Scientist: The target is a bacterial dipeptidyl-peptidase SH3 domain-containing protein from Sphingomonas: MIASHYAEPVNRTVRSAATLRATPSDGGDAIRDLAPGEPFDLLDDTLGWAWGYAGIDRRVGYVPSIALDG

The starting antibody Fv, numbered sequentially along each chain, is: VH: QVQLQQSGPRLVRPSQTLSLTCAISGDSITNIANQWSWIRQSPSRGLEWLGRTFYVRRFINDYAVSVKSRITVNPDTSRNQFTLQLNSVTPEDTALYYCARDGPSPEGFDIWGQGTLVTVSS VL: QSALTQPASVSGSPGQSITISCTGTSSDVGVYDNVSWYQQHPDKAPKVLLYEVSKRPSGVSSRFSGSKSGNTASLTISGLQAEDQADYHCSSASLSKEEVFGGGTKLTVL

In silico complex, binder last:
């Protein structure tokens, strides 16, 4: 899947530890770390990067798509 | 420099709607890094988070369960401000009301409005 | 949504260390590292001291440190100074999409 766009958030769970980032790149500024089991409300999944709001604190950012369950 | 400026009436009668406005300068209400909250403080209950609005393609609102049936937080992008509406107030809603930014650096409520003491009485 | 429990007051002498506890549940304090601490002097808005349990913002003294065990977070103030006399509040995000605060702790420096 090259790109996905969702009108409403899709509930996902963080599967493996990852860093929530401000941009969709490994060099993007870190917002915070995500632990396995944290919620992620997915809005876009494009070119290996999921975008939405992460954690119970609902921070907006990017995480590698592979870090989320499916 | 980011500042939050509050306005609104300081006396509200029971059963009426409490309405406060928080104007943002130096930042945008649509800045996806930040969330915009209303928090109140009283001697009997301390600090109490009421609700927030934040922008992710559209405004998303979360509300404290204790007030969810009575609260609305309204963002206004044209004025770069957000309002609190709390319906059907009682004297228990008497408190010092703050708006606050929940930002990423530092994480947490890092910018607060000046506070508005609202009294609910006849 | 449970309120976080803090002692109503603590006291200490200049130069001592004190610890303020903040007890919640698994759904707010226990499972995730989202606890923050705020210092509030009289007639002022709260100021962030710690976030994510133990992280200090720039400009906050290293005398302030934080930890968590189970459902209890702790703020430790070492080298107590007169200006540390204030109210201290803990907060956390909860699974119900809320922010929750503790009841607050009044610190008196004797």
């Amino acid at each position: 899947m090259i790109a996905s766009h969702y009108a409403e958030p899709v509930n996902r769970t963080v599967r493996s530890a990852a860093t929530l980032r401000a941009t969709p790149s490994d060099g993007g500024d870190a917002i915070r770390d995500l632990a396995p089991g944290e919620p992620f409300d997915l809005l876009d999944d494009t070119l290996g990067w999921a975008w939405g709001y992460a954690g119970i604190d609902r921070r907006v950012g990017y995480v590698p798509s592979i870090a989320l369950d499916g | 420099q980011v500042q939050l400026q509050q306005s609104g009436p300081r006396l509200v009668r029971p059963s009426q709607t409490l309405s406060l406005t928080c104007a943002i300068s130096g930042d945008s209400i649509t800045n996806i890094a930040n969330q915009w909250s209303w928090i109140r403080q009283s001697p009997s209950r301390g600090l109490e988070w009421l609700g927030r609005t934040f922008y992710v393609r559209r405004f998303i609102n979360d509300y404290a369960v204790s007030v969810k049936s009575r609260i609305t937080v309204n963002p206004d992008t044209s004025r770069n401000q957000f309002t609190l509406q709390l319906n059907s107030v009682t004297p228990e809603d008497t408190a010092l009301y703050y708006c606050a930014r929940d930002g990423p650096s530092p994480e947490g409520f890092d910018i607060w409005g000046q506070g508005t003491l609202v009294t609910v009485s006849s | 949504q449970s309120a976080l429990t803090q002692p109503a007051s603590v006291s200490g002498s200049p130069g001592q260390s004190i610890t303020i506890s903040c007890t919640g549940t698994s759904s707010d304090v226990g499972v995730y590292d989202n606890v923050s601490w705020y210092q509030q002097h009289p007639d002022k808005a709260p100021k962030v001291l710690l976030y994510e349990v133990s992280k200090r913002p720039s400009g906050v003294s290293s005398r302030f440190s934080g930890s968590k065990s189970g459902n209890t977070a702790s703020l430790t103030i070492s080298g107590l100074q007169a200006e540390d006399q204030a109210d201290y509040h803990c907060s956390s995000a909860s699974l119900s999409k809320e922010e929750v605060f503790g009841g607050g702790t009044k610190l008196t420096v004797l």

Colleague: All the structures and outcomes here are predictions, and none has been measured experimentally.

Scientist: How does VH Q35Y, in CDR-H1, alter the interaction with the target?

Colleague: The predicted interaction is greatly diminished. The glutamine hydrogen-bonds to the backbone of target D57 and R58, whereas with tyrosine the antibody cannot be placed reliably. The ring may be too bulky to replace the amide. The start remains the parent sequence.

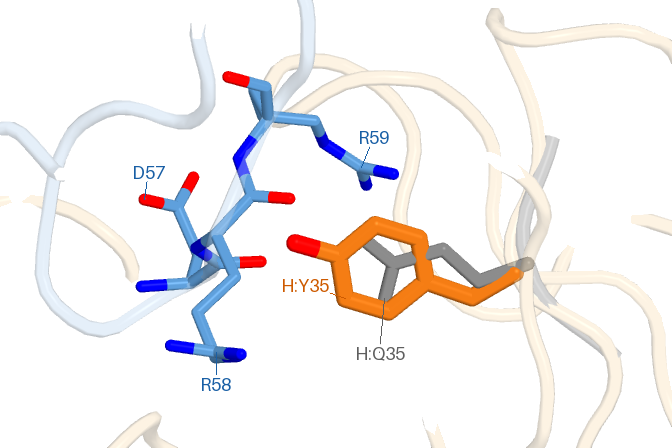
VH Q35Y is overlaid on the parent's pose, with the old side chain gray, the new one orange, and target D57, R58 and R59 blue. Here and below, any dashes link polar atoms that lie close in one sampled model; some don't hold up in repeat predictions, and the text doesn't count them.

Scientist: Does VL V31A, in CDR-L1, hold onto the target as well as the parent?

Colleague: Yes, and it is predicted to hold far better, so it joins the parent sequence. Neither valine nor alanine keeps a contact with the target. Elsewhere, VH E107 now rests against target R32, but the contacts don't readily explain so large a gain.

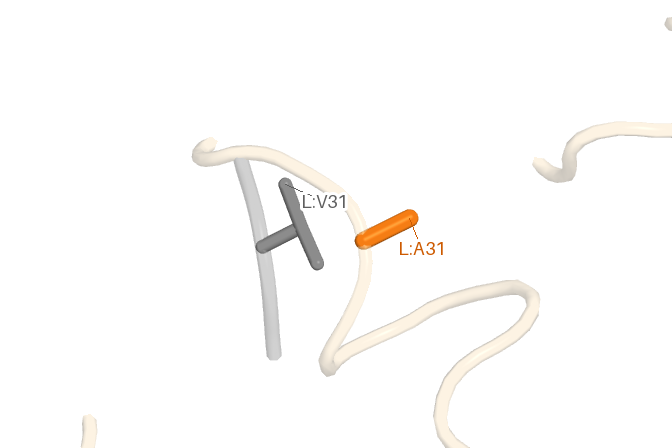
The VL V31A site is shown, with no target residue near enough to draw.

Scientist: Is binding stronger or weaker with VH R52A, in CDR-H2?

Colleague: Neither; it is predicted to be about equal, and the parent sequence stays. The arginine sits near target R58, another positive charge, while alanine makes no lasting contact. Removing the apparent repulsion brings no benefit, so it may cost little in the first place.

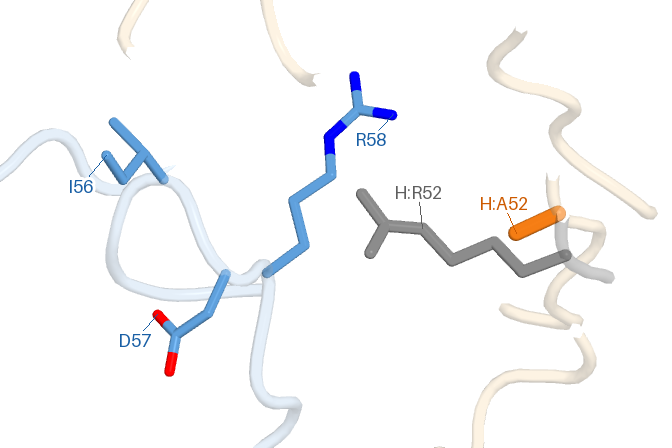
VH R52A appears beside target I56, D57 and R58.

Scientist: With VH A33G, in CDR-H1, would the antibody hold on more firmly?

Colleague: Yes, more firmly in the prediction, and the mutation is carried forward. Alanine only grazes target R59, whereas glycine hydrogen-bonds to it through the backbone. VH P106 also settles against target I31 and R59, and VL N34 against target D57. In exchange, VH D102 loses its backbone bond to target R59, VH V56 leaves target V60, and VH E107 leaves target R32. Having no side chain may let glycine fit the loop more closely around the target's arginine.

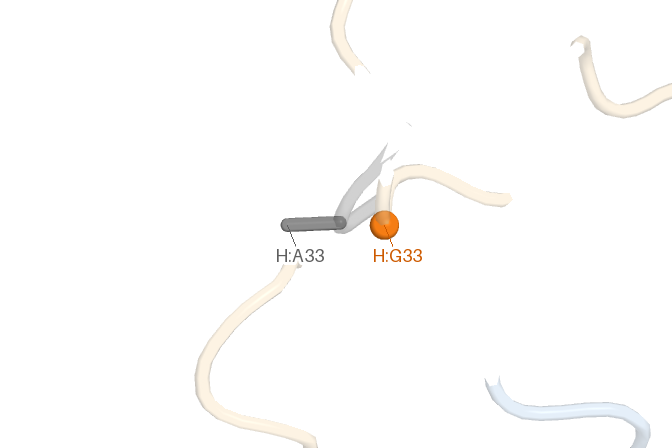
The VH A33G site is seen in close-up.

Scientist: What does VH R57N, in CDR-H2, do to the interaction?

Colleague: It leaves the modelled interaction about as strong, and isn't kept. The arginine forms a salt bridge with target D44, hydrogen-bonds to target H5 and the Y6 backbone, and lies against target H5 and W51. The shorter, neutral asparagine merely brushes target Y6, L43 and W51. The contacts don't explain why so much can go at no clear cost.

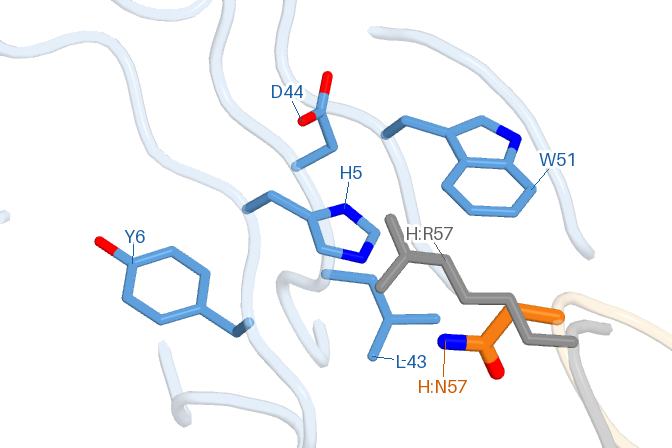
VH R57N is shown with target H5, Y6, L43, D44 and W51.

Scientist: Does VH G103D, in CDR-H3, hold on as well as the parent?

Colleague: No, it is expected to hold less well, so glycine stays. The glycine backbone hydrogen-bonds to target R59, while aspartate hardly touches that residue despite its opposite charge. Adding a side chain probably disturbs the backbone geometry that the bond needs.

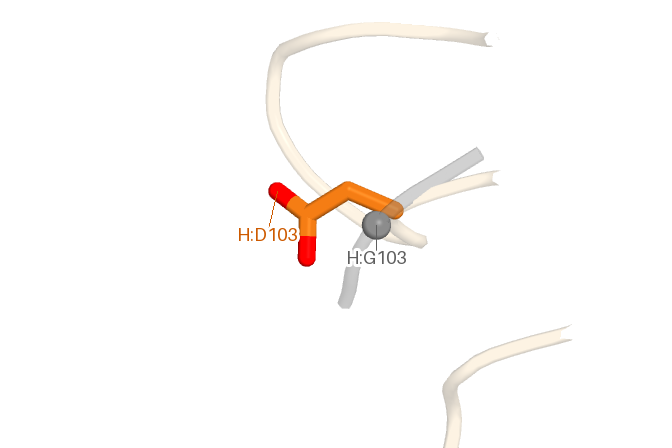
The close-up shows the VH G103D site.

Scientist: Which word fits binding with VH G33K, in CDR-H1: stronger or weaker?

Colleague: Much weaker, by prediction, and the parent sequence is unchanged. Glycine's backbone bond to target R59 goes, and lysine only skims target A22, D29 and R59. VH P106 comes away from target I31 and R59, and VH R58 loses its salt bridge with target E8, although VH D102 regains its backbone bond to target R59. A long side chain seems to unsettle the fit across several loops.

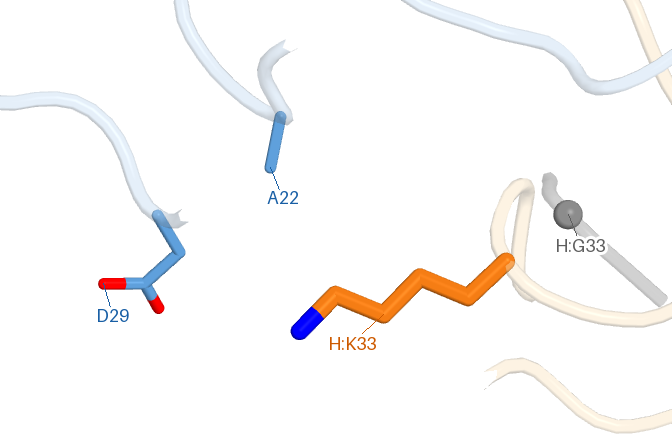
VH G33K is drawn with target A22 and D29.

Scientist: Would VH P104H, in CDR-H3, give a firmer hold?

Colleague: No, the computed hold is about as firm as before, so proline stays. Both residues make only glancing contact with target I31 and R59, which suggests that this side chain contributes little to the interface.

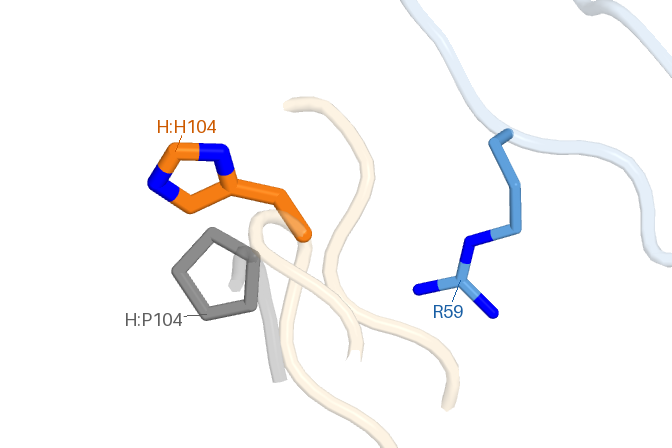
VH P104H is shown next to target R59.

Scientist: How does VH D102S, in the same loop, change the interaction?

Colleague: The predicted interaction is diminished, and the parent keeps aspartate. Its carboxylate forms a salt bridge with target R59. Serine hydrogen-bonds to that arginine through both backbone and side chain, but these neutral bonds apparently don't make up for the charge pair.

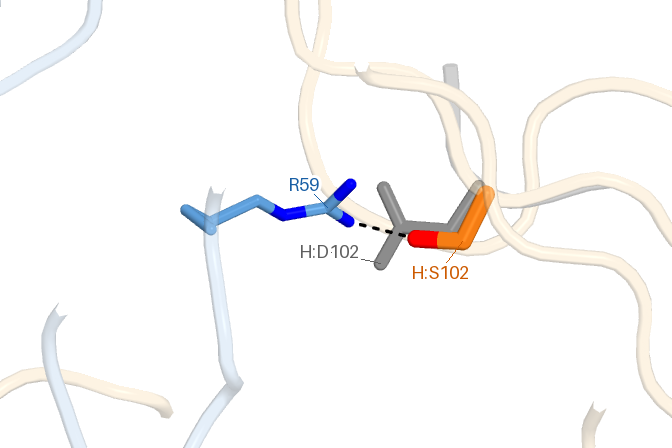
VH D102S appears with target R59.

Scientist: Does VH Q35A, in CDR-H1, hold the target as well as the parent does?

Colleague: No, it is predicted to hold far less well and is set aside. In the current parent, glutamine bonds to the backbone of target D57 and R58, and also hydrogen-bonds to and lies against target R59. Alanine, short and nonpolar, keeps none of this. A new contact between VH P106 and target R32 doesn't compensate.

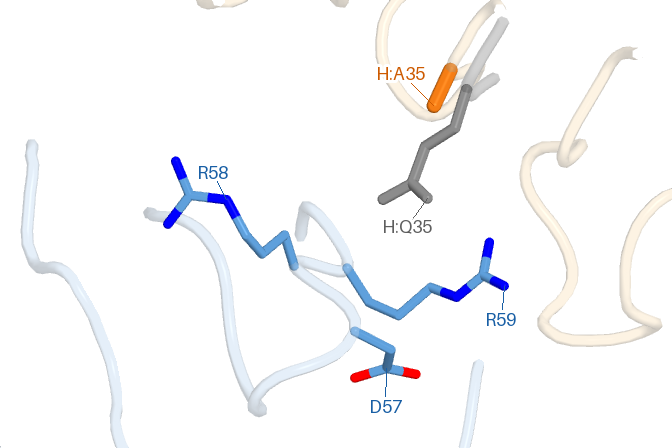
VH Q35A is shown alongside target D57, R58 and R59.

Scientist: Stronger or weaker with VH R58K, in CDR-H2?

Colleague: Neither; modelled binding is about equal, and arginine remains. Both side chains form a salt bridge with target E8, so either positive group seems to serve.

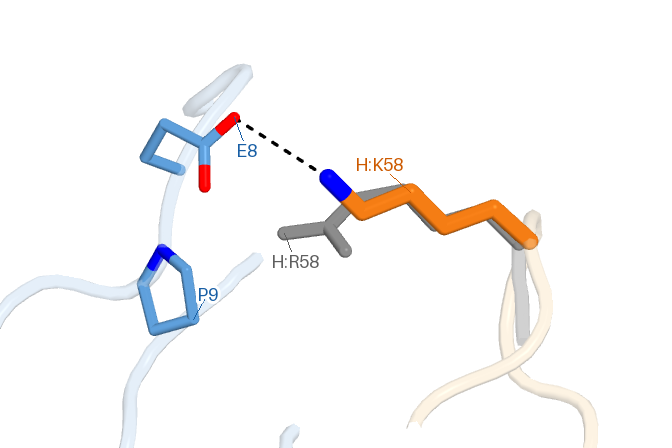
VH R58K is drawn near target E8 and P9.

Scientist: Would the antibody grip more firmly with VL Y32R, in CDR-L1?

Colleague: No, less firmly according to the prediction, so tyrosine stays. It hydrogen-bonds to the backbone of target G37 and lies against target G37, E38 and I56. Arginine keeps all of that except the packing on G37. Elsewhere, VL E52 loses contact with target R32, VL A93 with target D57, and VL L95 with target I56. The flat ring may seat VL better than a flexible, charged chain does.

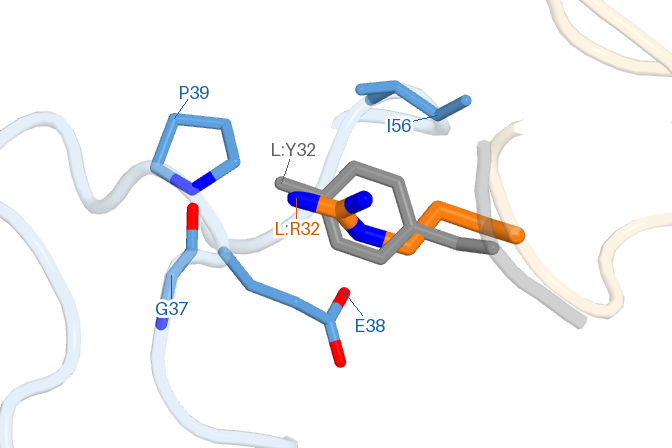
VL Y32R is shown with target G37, E38, P39 and I56.

Scientist: What effect does VH Q35E, in CDR-H1, have on the interaction?

Colleague: The computed interaction is sharply diminished, and the parent sequence stands. Glutamine engages target D57, R58 and R59, but the glutamate variant has no trustworthy placement, so its contacts are unknown. Glutamate is nearly the same size, yet it is charged and cannot donate a hydrogen bond from its side chain. Together with tyrosine and alanine, this points to a need for the amide itself.

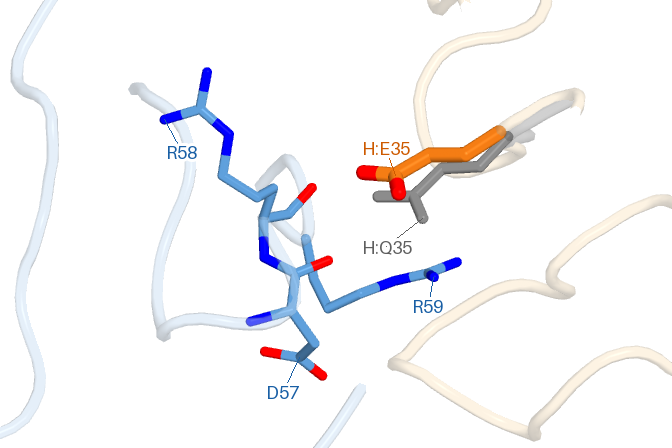
VH Q35E is overlaid on the parent's pose beside target D57, R58 and R59.

Scientist: Does VL L95Y, in CDR-L3, hold on as well as the parent?

Colleague: Yes, and even better in the prediction, so it enters the parent sequence. Leucine and tyrosine both rest against target I56, and VL Y32 gains a hydrogen bond to the backbone of target E38. The broader ring may cover the isoleucine better or help position VL Y32.

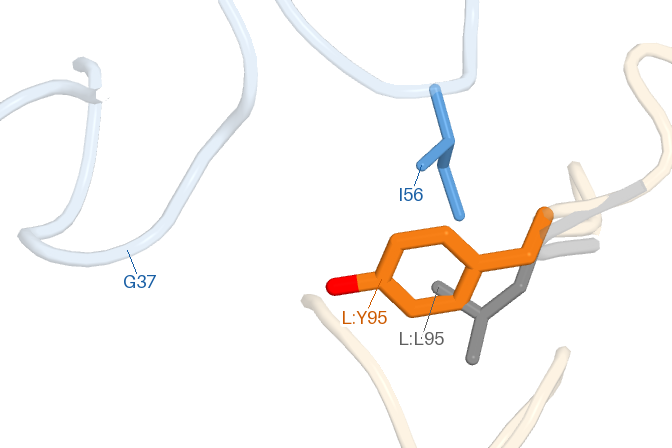
VL L95Y appears beside target G37 and I56.

Scientist: Is binding stronger or weaker with VH G33D, in CDR-H1?

Colleague: It is predicted to be far weaker, so glycine is retained. Aspartate trades the backbone bond to target R59 for a faint touch. As with lysine, VH P106 leaves target I31 and R59 while VH D102 recovers its backbone bond. VH R57 also stops packing against target H5, and VH E107 comes near the like-charged target D57. Since both charges do badly and even alanine trails glycine, the likely problem is having a side chain here at all.

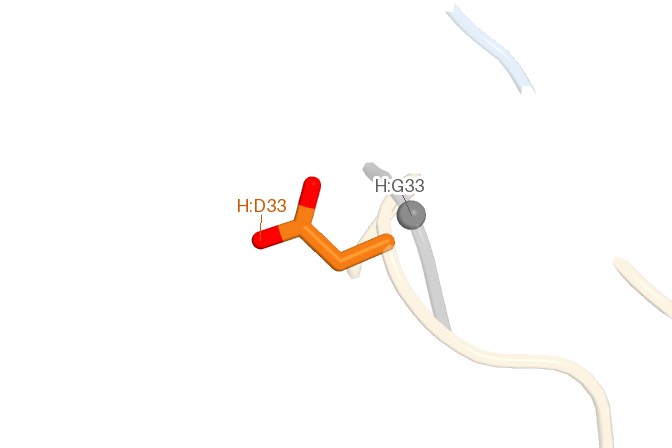
The VH G33D site is shown in close-up.

Scientist: Which design comes out best overall?

Colleague: The one carrying VH A33G and VL V31A/L95Y, which is predicted to bind far better than the start and has a confidently modelled interface. Its sequence is: VH: QVQLQQSGPRLVRPSQTLSLTCAISGDSITNIGNQWSWIRQSPSRGLEWLGRTFYVRRFINDYAVSVKSRITVNPDTSRNQFTLQLNSVTPEDTALYYCARDGPSPEGFDIWGQGTLVTVSS VL: QSALTQPASVSGSPGQSITISCTGTSSDVGAYDNVSWYQQHPDKAPKVLLYEVSKRPSGVSSRFSGSKSGNTASLTISGLQAEDQADYHCSSASYSKEEVFGGGTKLTVL

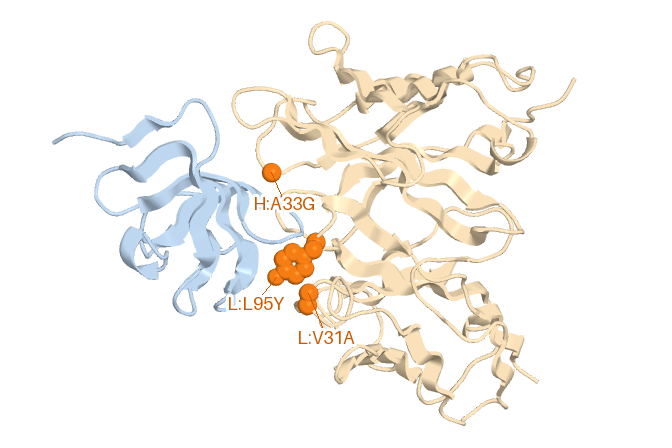
The whole final complex shows the target in pale blue, the antibody in pale orange, and the side chains that differ from the start as orange spheres.

Scientist: So what does this target want from a binder?

Colleague: The predictions favor a close fit around target I56 through R59. That means an amide at VH 35 for the target backbone, a negative charge at VH 102 for target R59, and glycines at VH 33 and 103, whose backbones bond to that same arginine. In VL, they favor tyrosines at 32 and 95 against target I56, and alanine over valine at 31, for reasons the contacts leave unclear.

The mutations tried at VH 52, 57, 58 and 104 make little predicted difference. What the predictions disfavor is adding side chains at those glycines, replacing VH Q35, removing the charge of VH D102, or exchanging the ring of VL Y32 for arginine. Even a charge complementary to target R59 is unfavorable where it displaces the glutamine or either glycine.